The site on this target, a DUF1877 domain-containing protein from Acidobacteriaceae, is a largely hydrophobic surface of helices and loops, bordered by charged side chains. A binder has to cover the leucines and phenylalanines while accommodating that polar rim. The structures and binding changes here all come from computation, with nothing measured at the bench.

Target sequence: MIPEQHALRQLFHQVVSGCYSEHLGIHDLEVTSYVADLLTEFCAADKLYPIHDAEGHPIRDVNGMLAASDPVHGTADSFDAERRVRKHIGDFALFSTGMFPEAAQRARFTGDAGLLDMVRIGKESYSIVSQFNLFEYQNEAAFFGRLAEDFETYMYGLTKVRGELDRLGAPVHLM

Starting design, a 72-residue minibinder: MELALVIINLFKFYENPDDALLRQLIDAIRRYLNSPDLPPTDRAILRVLLRILEEAEEEMRRRRRRRRRRRR

Modelled complex:
């Protein structure tokens, strides 16, 4: 099982690294590995929609996820819980705007948030994650700051990843 | 290839769940896995994707049952 998931991650890493190198001139392994891991994780529905409402249904819209980001909860995890939810909102926004910009415009997928709102929400969410700089988080803070600052660049790279996957899945071009 | 097509349609299914699409994806993966020409790396990935989609099928069935009980 784990070796099979490594193969999927390797595929995404090859496509992401190639697209980011070719279209953005980016060779930063920290970024390309993060994006490849994101795509791999999001193949599982519970990783793409990890936040649930009171009825146990997955929250699928970004505005619902934002409402869930409040550190209102209990004892053990409110600091960590906020960071996890903010990180997920950043990841979800990056994935959605880069891989599925047409769906990001639809109300059902993004609630009422349009593409520009999704980009703003993603940048803000990663910026908040970068502000968690104590204890085990301080090594990652600068990285999430870069994700926030250069969000549109990495989003554009994902539009190229989507295009490459579309090209690879179109058998008519094999003539 | 067929693998890239499966991955893209998996993500499309998550955006807009549809029983017919889910069934078509599962059936397509099972056909691909029966191919004698399938590279071992592709086979490994398709097995992961099949497990993911079969779990989604079971989850969709459970959720539809819960929704129907509440809407009675």

The binder initially meets the target mainly through helices 1 and 3. Each step alters the incumbent, the best design so far.

## Step 1

L5Q, I45R and R63E together are predicted to strengthen binding, and all are kept. In helix 3, Ile45 lay against target Ala7, Leu8 and Leu11. Arginine gives up Leu8 but hydrogen-bonds to the Ala7 backbone, plausibly exploiting its greasy stem and polar tip. Gln5 in helix 1 loosens a contact with target Gly169, and Glu63 makes no lasting contact. The credit cannot be divided.

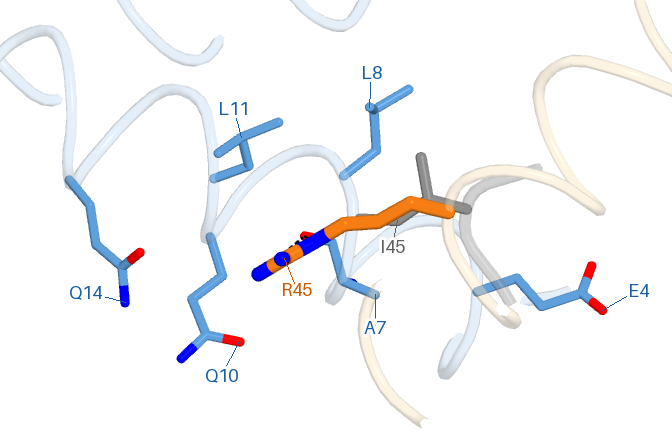
I45R near target Ala7, Leu8 and Leu11, with the old side chain gray, the new one orange and target residues blue. In every panel, a dashed line is a polar contact in that particular model; the text goes by what most predictions agree on, which may be fewer bonds.

## Step 2

I7A, I8Y and Y14V, all in helix 1, have a strongly negative predicted effect. Ile7 touched target Phe12, Ile8 met Arg162 and Leu165, and Tyr14 hydrogen-bonded to the target backbone at Cys43 and Ala45. The variant cannot be placed reliably, so the cause stays open.

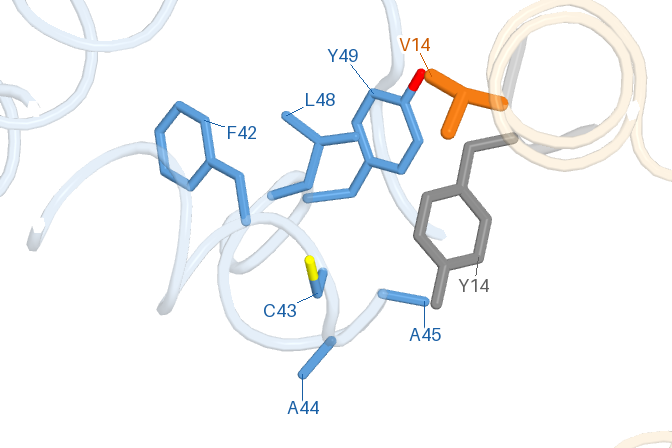
Y14V near target Cys43, Ala45 and Leu48, with the variant overlaid on the earlier pose.

## Step 3

With T41D alone, predicted binding is much weaker. Thr41 in helix 3 only grazed target Ala7, and aspartate finds no partner. The backbone of binder Tyr14 loses its hydrogen bond to target Arg60, but the contacts hardly explain so large a drop.

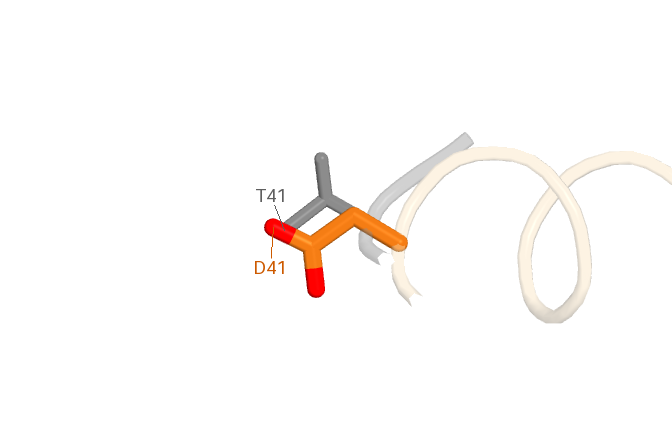
T41D, with no target residue near enough to draw.

## Step 4

For L10T, E15F and T41D, the predicted effect is positive, giving a new incumbent. In helix 1, Glu15 trades a salt bridge with target Arg108 for phenylalanine's contacts with Phe92, Phe95 and Phe100, while Thr10 withdraws from Cys43. Asp41 again touches nothing steadily. Burying a ring among aromatics is the likeliest gain, though it is not isolated.

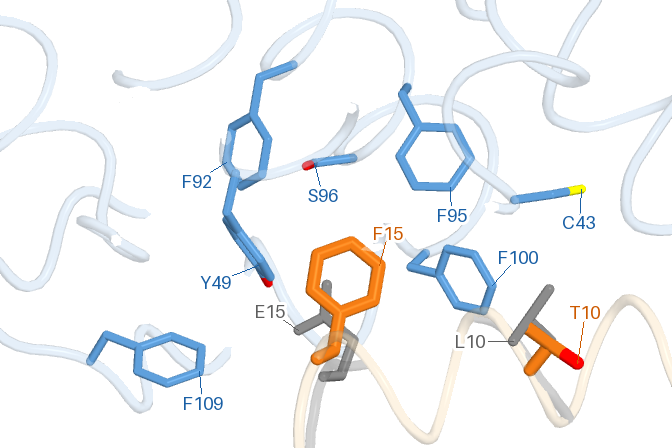
E15F and L10T with target Cys43, Phe92, Phe95 and Phe100.

## Step 5

Q5S, N16K and E63L leave predicted binding about the same, and the incumbent stays. Serine brushes target Gly169 as glutamine did. Lys16, in the loop after helix 1, and Leu63, in helix 3, give up marginal contacts with target Arg108 and His57. These positions seem peripheral.

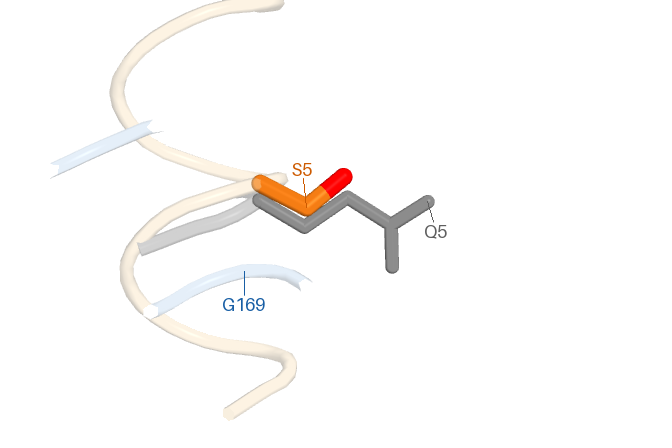
Q5S beside target Gly169.

## Step 6

L3M, A4S and R45M are predicted to weaken binding sharply. Leu3 and Ala4, early in helix 1, covered target Leu11, Leu165 and Leu168. Serine brings a hydroxyl to that greasy patch, and methionine cannot make Arg45's side-chain hydrogen bond. Either might matter, but no trustworthy pose emerges.

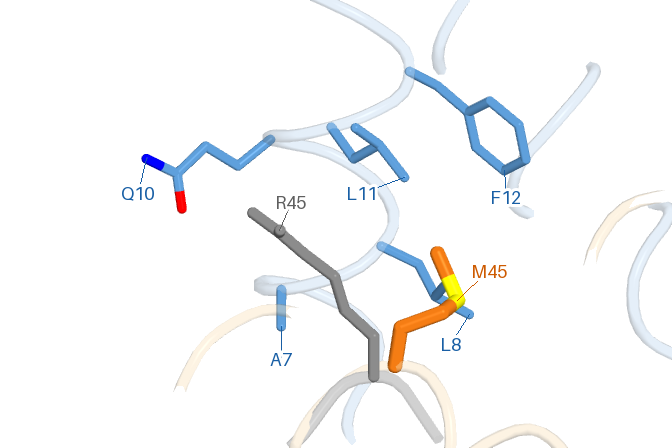
R45M near target Ala7, Leu8 and Leu11, with the variant overlaid on the earlier pose.

## Step 7

Predicted binding is far weaker with F11M, K12I and V48Q. In helix 1, Phe11 sat among target Phe42, Cys43, Phe95 and Phe100, and Lys12 lay against Phe100, near the like charge of Arg162. Val48 in helix 3 met target Glu4 and Leu8. Disturbed hydrophobic packing could be responsible, but the variant's placement is too uncertain to tell.

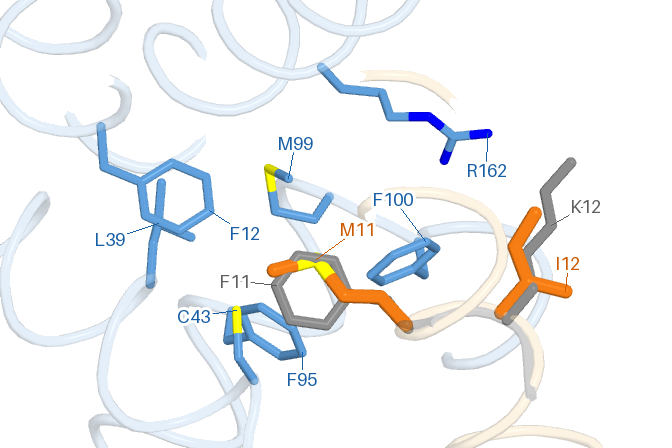
F11M and K12I with target Phe95, Phe100 and Arg162.

## Step 8

I8Y by itself has a large negative predicted effect. Ile8 rested against target Leu165, and with tyrosine no dependable pose is found. The ring is probably too bulky here, which could also account for step 2.

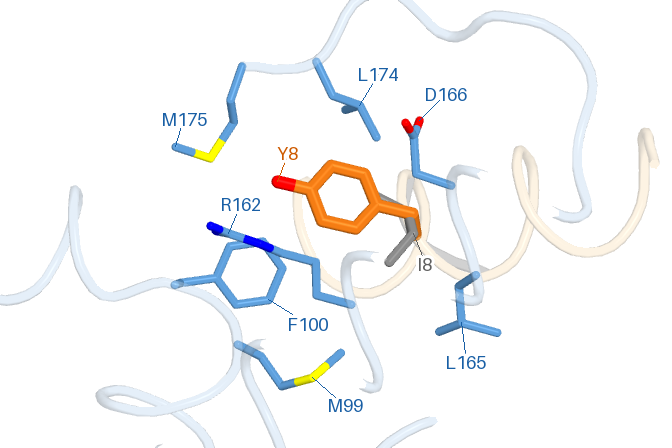
I8Y near target Arg162, Leu165 and Asp166.

## Step 9

R45V is predicted to weaken binding greatly. Valine still reaches target Ala7 and Leu8 but loses Leu11 and the hydrogen bond, while binder Val48 and Leu49 come away from Leu8. It may simply be too short.

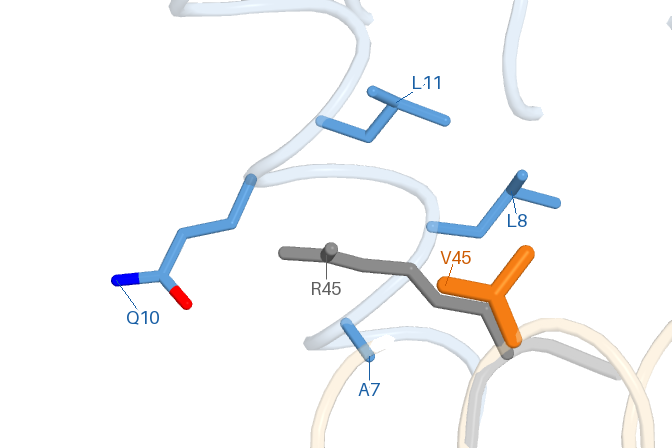
R45V with target Ala7, Leu8 and Leu11.

## Step 10

With Y14V alone, predicted binding is stronger, and valine is carried forward. It forfeits tyrosine's hydrogen bonds yet retains contact with target Cys43, Ala44, Ala45 and Leu48. Binder Phe11 gains target Leu39 and Met99, and Thr10 gains Cys43, suggesting that the smaller residue lets helix 1 seat better. Step 2 concealed a useful substitution.

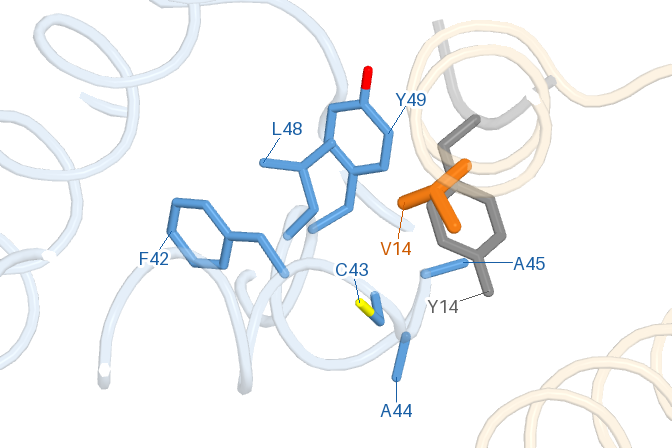
Y14V with target Cys43, Ala44, Ala45 and Leu48.

## Step 11

The predicted effect of F11L with R65E is negative. Leucine keeps target Phe12, Cys43, Phe95 and Phe100 but no longer reaches Leu39, Phe42 or Met99. Position 65, in helix 3, has no steady contact either way. An underfilled pocket is plausible, though the charge reversal may contribute.

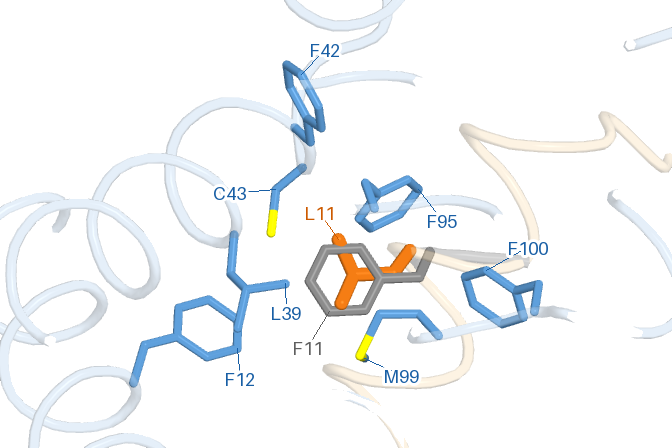
F11L among target Leu39, Phe42, Phe95, Met99 and Phe100.

## Step 12

A44E, R45I and I52Q, all in helix 3, make predicted binding much weaker. The binder shifts: Ile45 moves to target Met1, Ile2 and His6, and Gln52 swaps isoleucine's packing against Cys43 and Ala44 for hydrogen bonds to the nearby backbone. Glu44 loses alanine's contact with target Glu4, perhaps through charge repulsion.

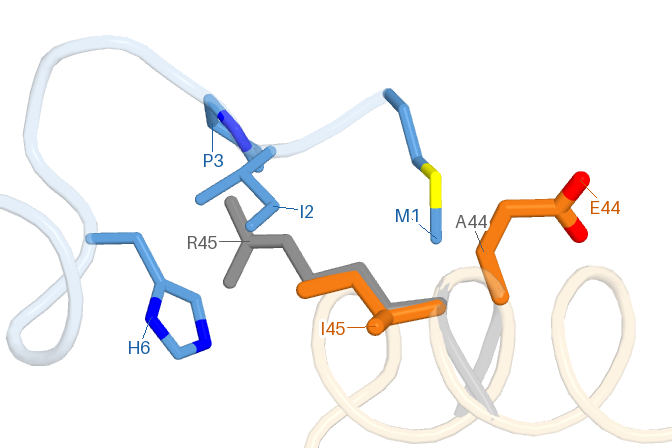
R45I and A44E near target Met1, Ile2 and His6, with the old binder overlaid on the new pose.

## Step 13

I8Y, N9Y and I52Q have a strongly negative predicted effect. In a displaced pose, Tyr8 leaves target Leu165 for Asp166 and Gly169, the formerly unengaged position 9 meets Pro171, and Gln52 lets go of Cys43 and Ala44. This again fits a size limit at position 8.

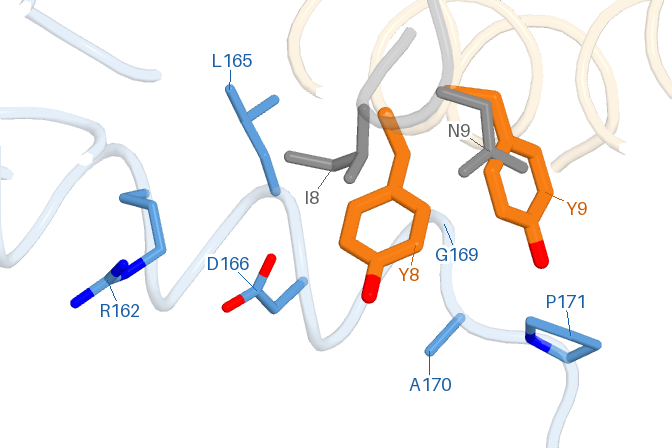
I8Y and N9Y near target Leu165, Asp166, Gly169 and Pro171.

## Step 14

F15M and V48Y are predicted to strengthen binding, and both join the incumbent. Flexible methionine retains target Phe95 and Phe100, exchanging Phe92, Ser96 and Ala103 for Leu48 and Phe109. Where Val48 touched only target Glu4, tyrosine also covers Ile2, Gln5 and Leu8 and hydrogen-bonds to Gln5. A hydroxyl-bearing ring suits that mixed surface, although either substitution could supply the gain.

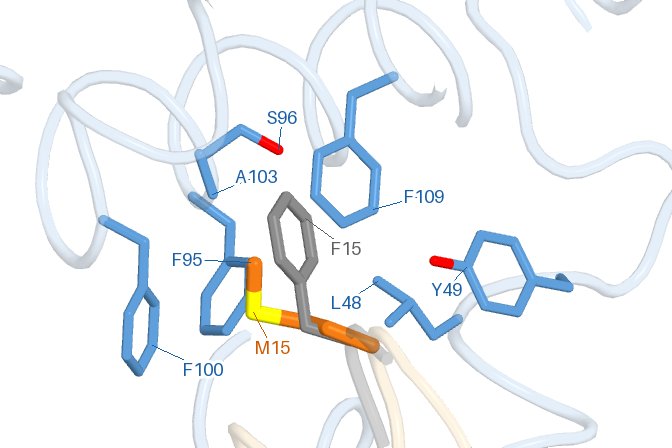
F15M with target Leu48, Phe95, Phe100 and Phe109.

## Step 15

With V14F, R45Y and Y48V, predicted binding is far weaker. These put a large ring back beside target Ala44 and Ala45, replace the arginine bonded to Ala7, and remove the tyrosine bonded to Gln5. Without a credible pose, their effects cannot be separated.

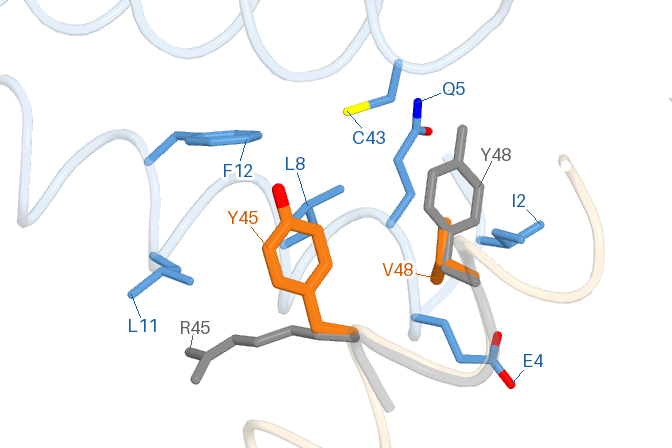
R45Y and Y48V near target Glu4, Gln5, Leu8 and Leu11, with the variant overlaid on the earlier pose.

## Step 16

R45I alone has an essentially neutral predicted effect, so arginine stays. Isoleucine lacks the hydrogen bond but covers target Ala7, Leu8 and Leu11. Set beside valine's result, this suggests that reaching Leu11 matters more than the bond, and it cautions against crediting arginine for step 1.

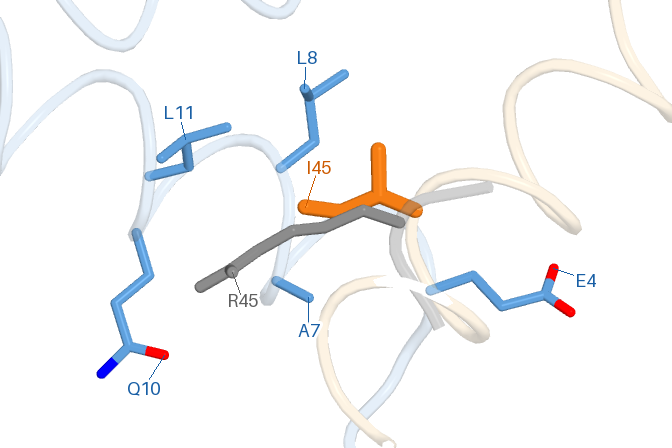
R45I with target Ala7, Leu8 and Leu11.

## Step 17

F11L with R71G leaves predicted binding roughly unchanged, and neither is adopted. Leucine holds target Cys43, Phe95 and Phe100 but drops Phe12, Leu39, Phe42 and Met99, while position 71, near the binder's C-terminus, stays out of contact. Both the background and the accompanying substitution differ from step 11, so leucine's own cost remains uncertain.

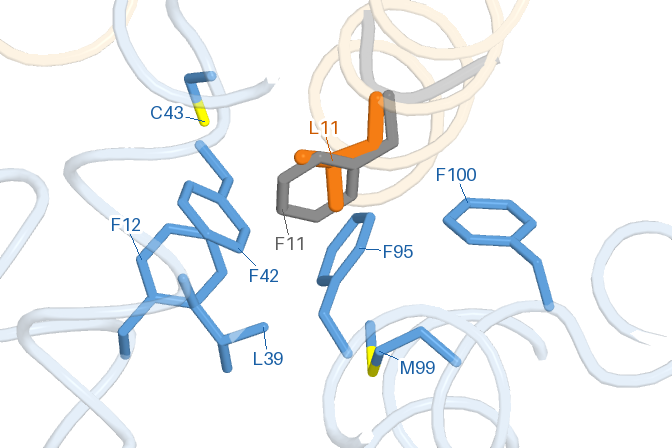
F11L among target Phe12, Cys43, Phe95 and Phe100.

## What the target wants

The best design comes from step 14, with a confidently modelled interface and far stronger predicted binding than the start. Its net substitutions are L5Q, L10T, Y14V, E15M, T41D, I45R, V48Y and R63E.

Final sequence: MELAQVIINTFKFVMNPDDALLRQLIDAIRRYLNSPDLPPDDRARLRYLLRILEEAEEEMRRERRRRRRRRR

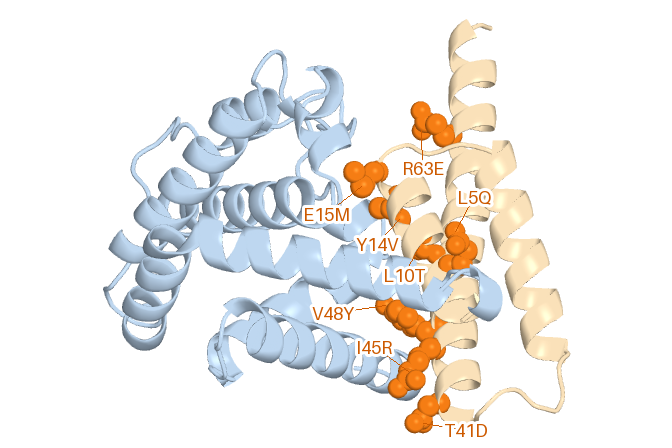
The final complex, target pale blue and binder pale orange, with side chains that differ from the start as orange spheres.

The predictions favor a hydrophobic face on binder helix 1. That means isoleucine at 8 against target Leu165, compact valine at 14 by Ala44 and Ala45, and methionine or phenylalanine at 15 against Phe95 and Phe100. Phenylalanine at 11 fills its aromatic pocket most fully, though leucine can be tolerated.

On helix 3, they favor arginine or isoleucine at 45, long enough to reach target Leu11, and probably tyrosine at 48 beside Gln5. The clearest things to avoid are tyrosine at 8 and valine at 45. Aspartate at 41 is unfavorable when introduced alone, despite surviving in the final design. Glutamate at 44 and glutamine at 52 are also suspect, but appear only alongside other substitutions.